The target is the PDZ domain of human regulating synaptic membrane exocytosis protein 2. The site lies along an exposed beta strand near the domain's C-terminus and takes in the neighbouring loops and helices.

Target sequence: DGSVPRDSGAMLGLKVVGGKMTESGRLCAFITKVKKGSLADTVGHLRPGDEVLEWNGRLLQGATFEEVYNIILESKPEPQVELVVSR

Starting minibinder, 77 residues: PPPPDVPAAHPLVGAVLLVDERGRKAVVFFSPAEVIRRLRELVREAGLREGERAPEAAVREVLRRVREFRRALAAAQ

Structure prediction before any mutation:
């Protein structure tokens, strides 16, 4: 269609960056920003620095920046997004 | 400037939070319609309350069912 869907992404309210090397030598994905008032903030209580372990059942540990970006991008057509997060 | 936001294309209208005994969180974001009631029923049937700590096995079972539900939704497309 001709719609411009940029605004629909704002409802999730997260920035996630993968491919970050930790002290343990693992590549990990972390939340870097949570939009105030978003579902991630108000229901999930997610905060910058939280590690994202899974995104829609896909493991993010060991994944590069580009791999994590693509996993998240592939989930855009899904009507449901599920995260597993560790503090 | 920082890296771009991780995009989410769906108009997500609700979320459910599950927490295991270690404090790990499973956050399920979903679009509206038929999904909300079903997901909250799964949580209730497992004896869990959203946002309260629960045995890891119980949280994992609900998450398994949630993933099953997501796959069924995707297959219906």
């Amino acid at each position: 269609d001709g719609s411009v869907p940029r605004d629909s992404g704002a409802m999730l309210g997260l920035k996630v960056v993968g491919g970050k090397m930790t002290e343990s030598g693992r590549l990990c994905a972390f939340i870097t920003k949570v939009k105030k008032g978003s579902l991630a903030d108000t229901v999930g209580h997610l905060r910058p620095g939280d590690e994202v372990l899974e995104w829609n059942g896909r493991l993010l540990q060991g994944a590069t920046f580009e791999e994590v970006y693509n996993i998240i991008l592939e989930s855009k057509p899904e009507p449901q997004v599920e995260l597993v997060v560790s503090r | 400037p920082p890296p771009p936001d991780v995009p989410a294309a769906h108009p997500l209208v609700g979320a459910v939070l599950l927490v295991d005994e270690r404090g790990r969180k499973a956050v399920v974001f979903f679009s509206p319609a038929e999904v909300i009631r079903r997901l909250r029923e799964l949580v209730r049937e497992a004896g869990l309350r959203e946002g309260e700590r629960a045995p890891e096995a119980a949280v994992r079972e609900v998450l398994r069912r949630v993933r099953e539900f997501r796959r069924a939704l995707a297959a219906a497309q």

Every structure and every verdict on binding here comes from computation, with no experimental measurement behind it.

At the start, binder H10 lies against target K76 through P79, and binder A15 rests on target L39 and V43. From the binder's second helix, R67 forms salt bridges with target E54 and E82, and R70 with target E82. Each candidate makes substitutions in the working design, meaning the best binder so far, and is compared with it.

## Candidate 1: V28N

V28N leaves predicted binding about the same. Valine, on the binder's second strand, only grazes target V81 and E82. With asparagine the pose shifts and the backbone hydrogen-bonds to that of target L83, a bond that needs no particular side chain and brings no net gain here.

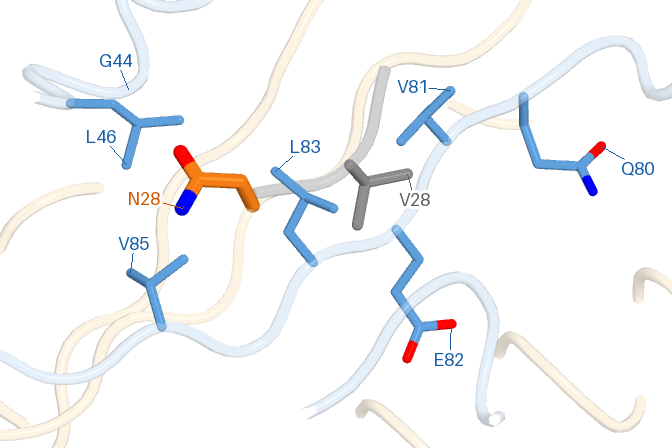
V28N near target V81, E82 and L83, with the old side chain gray, the new one orange and target residues blue. These views use one predicted model apiece and draw its polar contacts as dashes; the text counts only contacts that most of the models share.

## Candidate 2: H10K

H10K is predicted to make little difference. Histidine hydrogen-bonds to the backbone of target K76, P77 and E78, whereas lysine, in a shifted pose, just brushes target P79. Those bonds appear dispensable.

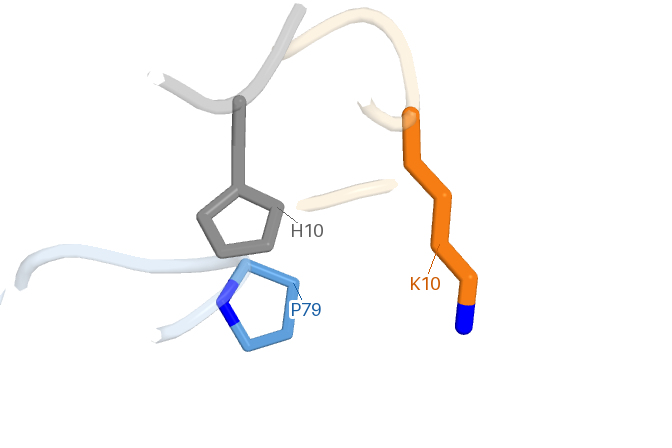
H10K beside target P79, with the old binder laid onto the new pose.

## Candidate 3: H10G

H10G is predicted to weaken binding. Glycine keeps none of histidine's contacts, and the pose shifts, bringing the binder's N-terminal prolines against target F65 and Y69. Since lysine loses the same hydrogen bonds harmlessly, added loop flexibility may be the cost.

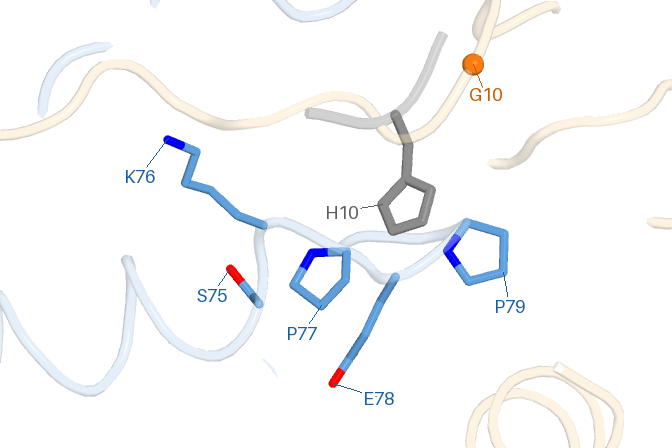
H10G beside target S75 through P79.

## Candidate 4: H10A

With H10A, predicted stability holds level. Alanine also gives up histidine's bonds, only skimming target S8 and K76. It restricts the backbone more than glycine does, which supports the flexibility explanation.

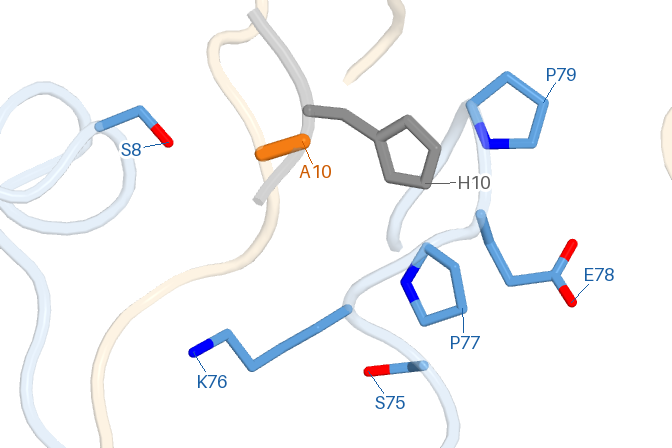
H10A near target S8 and S75 through P79.

## Candidate 5: A8P

A8P is predicted to stabilize the complex greatly and enters the working design. Alanine has no steady contact from this loop; proline lightly touches target A10, K76 and E78 in a shifted pose. Such faint contacts cannot explain the gain, but proline's ring may hold the loop in a useful shape.

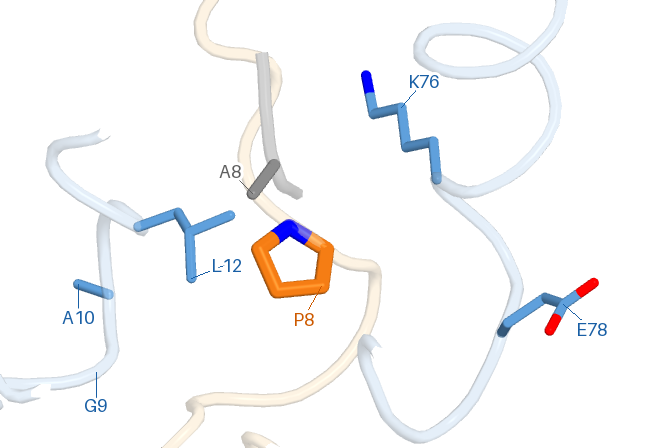
A8P near target A10, K76 and E78.

## Candidate 6: V28F

V28F is predicted to destabilize the complex severely. In the working design, valine now sits against target G44 and pairs its backbone with target L83. Phenylalanine keeps both interactions and reaches target L46 and V85, while binder L73 leaves target P79. The contacts do not readily explain so large a loss.

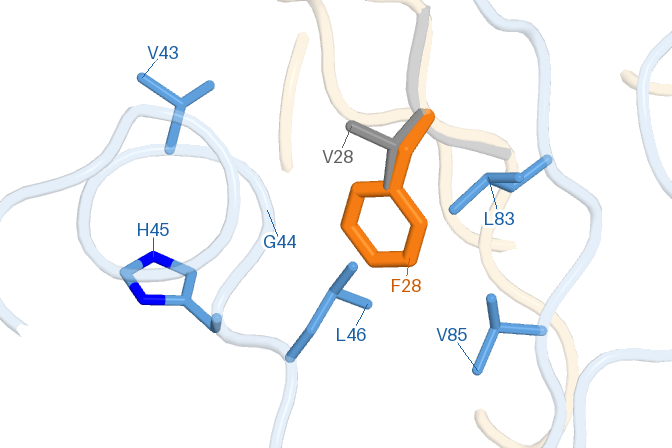
V28F among target G44, L46, L83 and V85.

## Candidate 7: V28Y

V28Y is predicted to strengthen binding slightly and is carried forward. Like phenylalanine, tyrosine extends valine's contacts to target L46 and V85, but it also hydrogen-bonds to target R87 and the backbone of target G44. Its hydroxyl plausibly makes a ring acceptable here by satisfying nearby polar groups. The pose also shifts, and binder R60 gains a salt bridge with target E54.

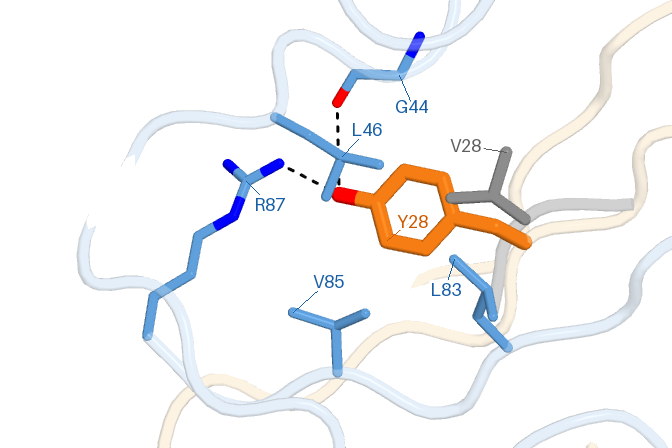
V28Y among target G44, L46, V85 and R87.

## Candidate 8: F30S

F30S has no appreciable effect on predicted binding and is not kept. Phenylalanine nestles against target L12, L39 and L46 and pairs its backbone with target V81. Serine instead hydrogen-bonds to the backbone of target P79. The binder adopts a different pose, which may compensate for the lost hydrophobic contact.

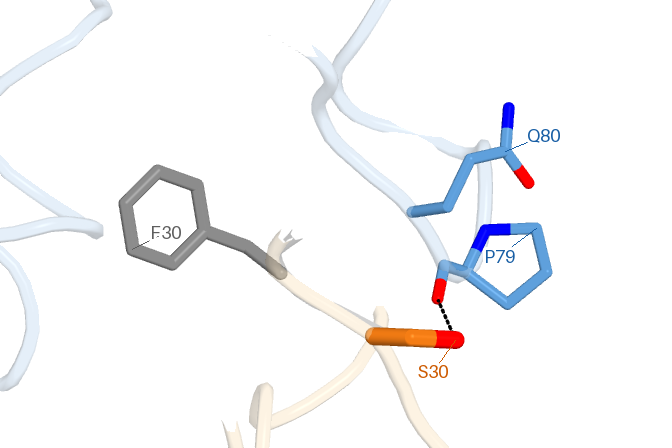
F30S near target P79 and Q80, with the old binder laid onto the new pose.

## Candidate 9: P32D

P32D is predicted to destabilize the complex. Proline, just past the binder's second strand, leans on target P79; aspartate finds no lasting partner, and the pose changes. Losing either the nonpolar contact or the backbone restraint could be responsible.

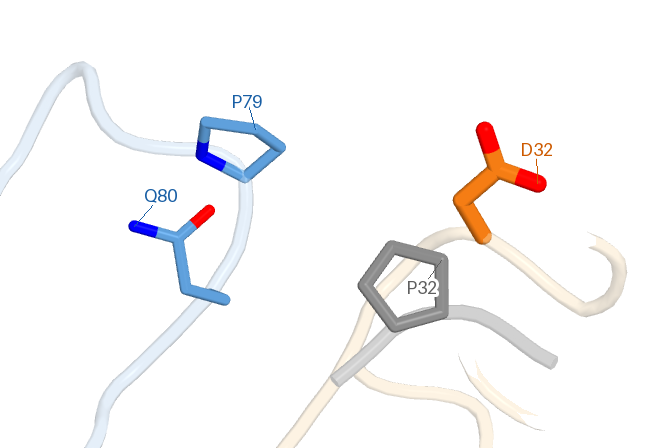
P32D near target P79 and Q80.

## Candidate 10: G14V

Predicted binding is essentially unchanged by G14V. Glycine, on the binder's first strand, grazes target L39 and V43, and valine only the latter. In the shifted pose, backbone bonds to target V85 and R87 disappear, perhaps offset by a salt bridge from binder D5 to target K35.

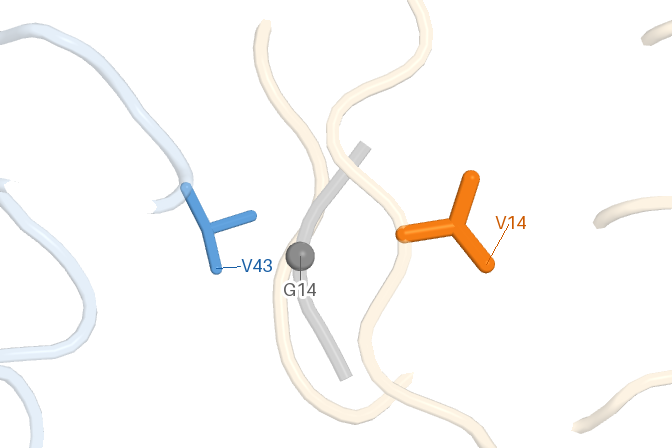
G14V beside target V43.

## Candidate 11: Y28V and F30S

Together, Y28V and F30S are predicted to weaken binding. Both rings' contacts go, as do their backbone bonds with target L83 and V81, leaving these positions in faint contact with target P79 through E82. Because F30S alone is neutral, removing tyrosine seems to be the harmful step, at least alongside serine.

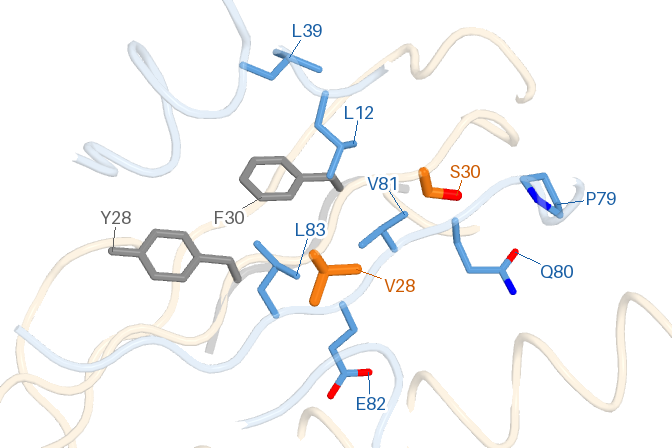
Y28V and F30S near target L12, L39 and P79 through L83.

## Candidate 12: R24Y and K25Q

Combining R24Y with K25Q is predicted to weaken binding sharply. Beforehand, binder R24 lies against target R87 and pairs with its backbone, while binder K25 contacts target L53. The pair removes positive charge from the start of the second strand, but the new complex cannot be placed reliably, so neither a mechanism nor a single culprit can be identified.

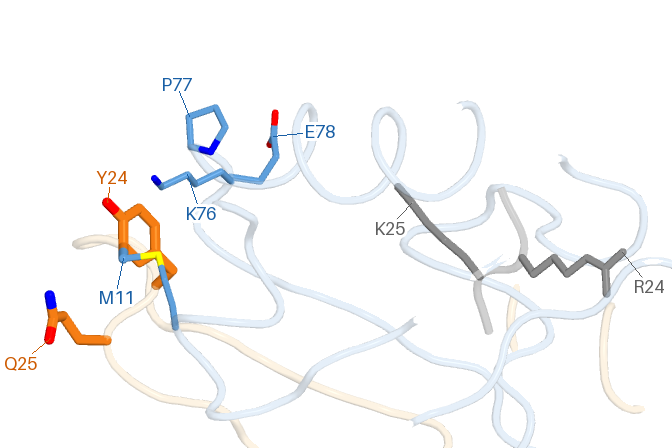
R24Y and K25Q with target M11, K76, P77 and E78, the old binder laid onto the new pose.

## Candidate 13: A26F and F30S

A26F with F30S is predicted to stabilize the complex greatly, and both join the working design. Binder A26 pairs its backbone with target V85, whereas F26 lays its ring on target V84. Binder S30 gives up phenylalanine's hydrophobic contacts and only skims target P79 and Q80.

In this different pose, the strand pairing slides by one residue. Binder K25, V27 and F29 now bond to the backbones of target V85, L83 and V81, respectively. Binder F29 takes over the patch around target L12 and L39, and binder Y28 moves onto target E82. As F30S alone is neutral, A26F appears to supply the gain, although it may need the serine to do so.

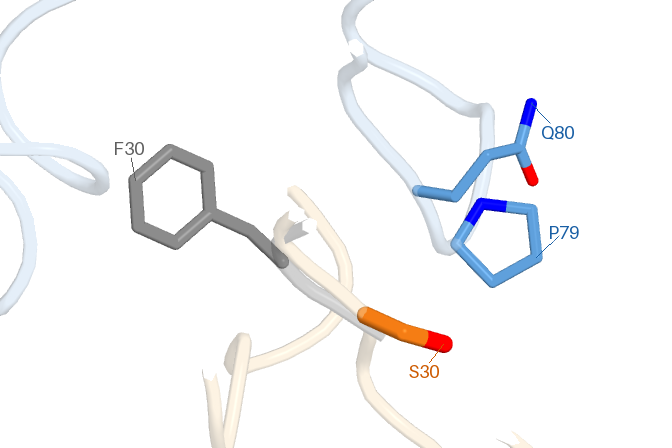
F30S beside target P79 and Q80, with the old binder laid onto the new pose.

## Candidate 14: H10P

H10P neither strengthens nor weakens predicted binding noticeably. Proline keeps histidine's contact with target P79 but loses its hydrogen bond to the backbone of target P77, again suggesting that this bond contributes little.

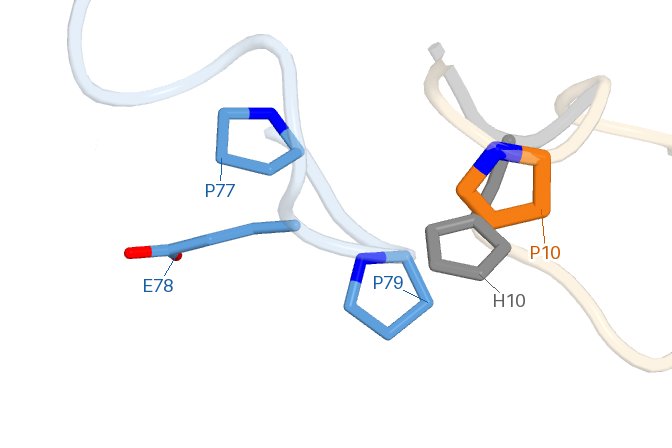
H10P beside target P77, E78 and P79.

## Candidate 15: S30I

S30I is predicted to destabilize the complex. Where serine hardly meets target P79 and Q80, isoleucine presses against Q80, and binder R67 loses its close packing with target E82. In the new strand alignment, this position faces a more polar surface that may suit a branched hydrophobic group poorly.

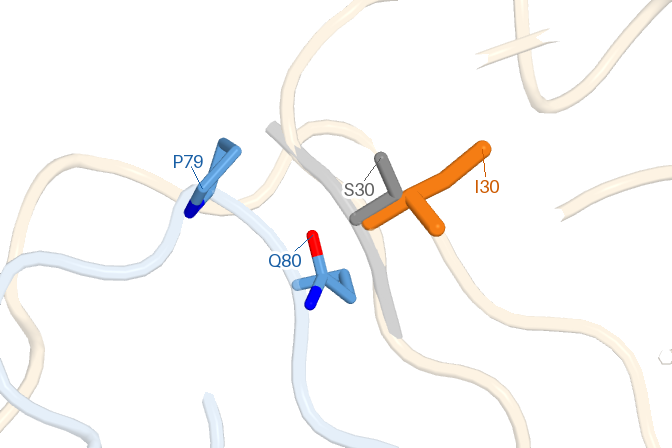
S30I beside target P79 and Q80.

## Candidate 16: A15G

A15G leaves the modelled complex about as stable as before. Removing the methyl group reduces contact with target L39 and V43 to a light touch on V43, and binder F29 loses contact with target A40 and L83. New contacts from the binder's N-terminal prolines may compensate.

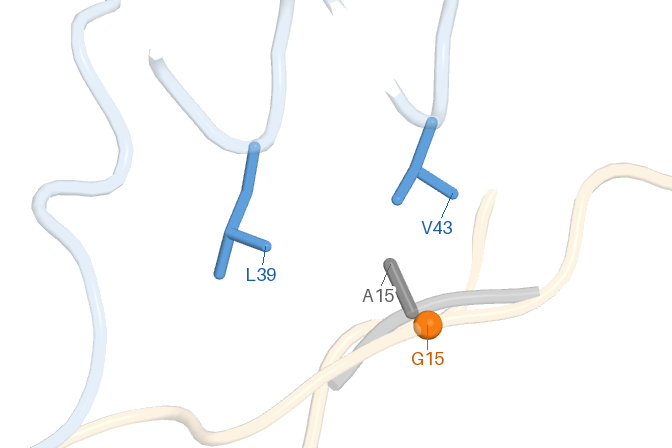
A15G beside target L39 and V43.

## Candidate 17: A9W

A9W brings no clear change in predicted binding. Alanine scarcely reaches target K76, while tryptophan spreads across target L12, W55, I72 and K76. The extra contact goes unrewarded, possibly because fitting a bulky ring on this loop costs as much as it returns.

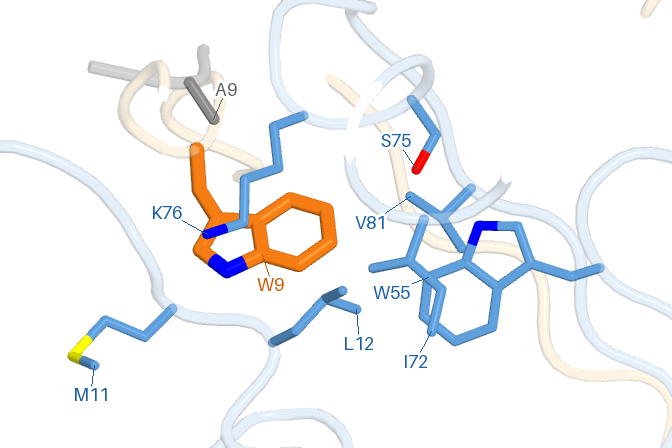
A9W among target L12, W55, I72 and K76.

## Candidate 18: V13A and K25R

V13A plus K25R is predicted to be roughly neutral. Alanine loses valine's marginal contact with target L39. Arginine preserves backbone pairing with target V85, but drops lysine's hydrogen bond to the backbone of target H45 and puts its positive charge near target R87. New contacts between binder D5 and target V16 may balance these drawbacks.

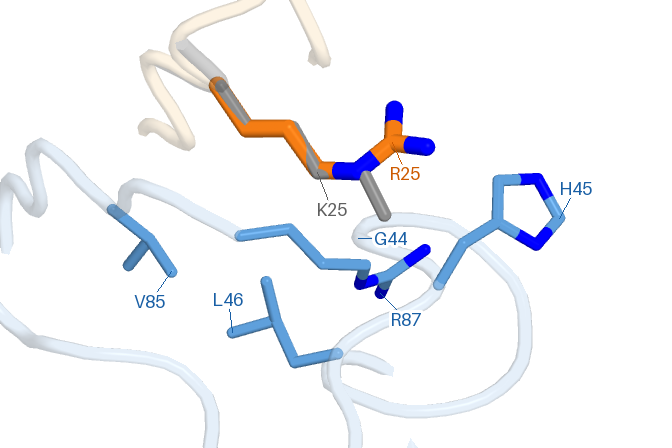
K25R near target H45, V85 and R87.

## Candidate 19: H10F

With H10F, predicted binding stays about level. Phenylalanine rests on target P79 as histidine does, but its ring cannot hydrogen-bond to the backbone of target P77. As with proline, a nonpolar replacement seems sufficient.

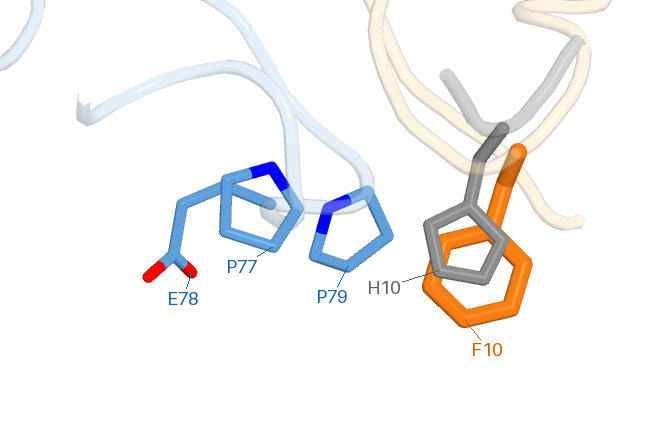
H10F beside target P77, E78 and P79.

## What the target wants

The best design overall is candidate 13, carrying A8P, A26F, V28Y and F30S. It is predicted to bind far more strongly than the start, with a confidently modelled interface.

Final sequence: PPPPDVPPAHPLVGAVLLVDERGRKFVYFSSPAEVIRRLRELVREAGLREGERAPEAAVREVLRRVREFRRALAAAQ

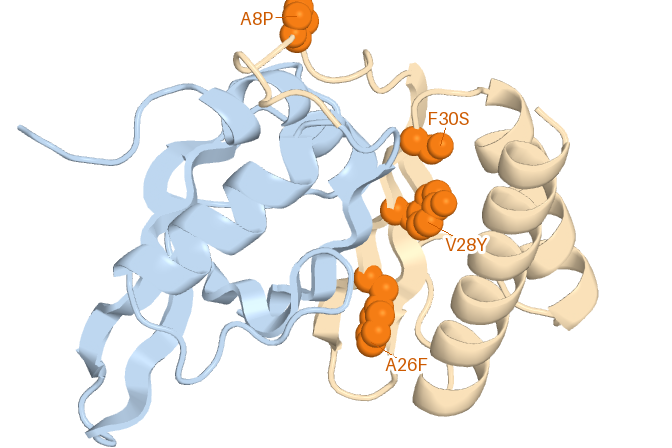
The whole final complex, with the target pale blue, the binder pale orange and side chains that differ from the start as orange spheres.

The predictions favor a binder that extends the target's beta sheet, pairing the backbones of binder 25, 27, 29 and 31 with target V85, L83, V81 and P79. Hydrophobic side chains flank this pairing: binder F26 covers target V84, binder V27 meets target G44 and L46, and binder F29 fills the patch around target L12, L39 and A40. Binder R60 and R67 add charge complementary to target E54 and E82.

Elsewhere on the binder, the predictions favor proline at 8 and serine over isoleucine at 30. Tyrosine fares much better than phenylalanine at 28, though that comparison precedes the strand's slide. Position 10 accepts every replacement tried except glycine. The predictions also argue against aspartate at 32, against combining R24Y with K25Q, and against assuming that a larger side chain helps simply because it touches more of the target.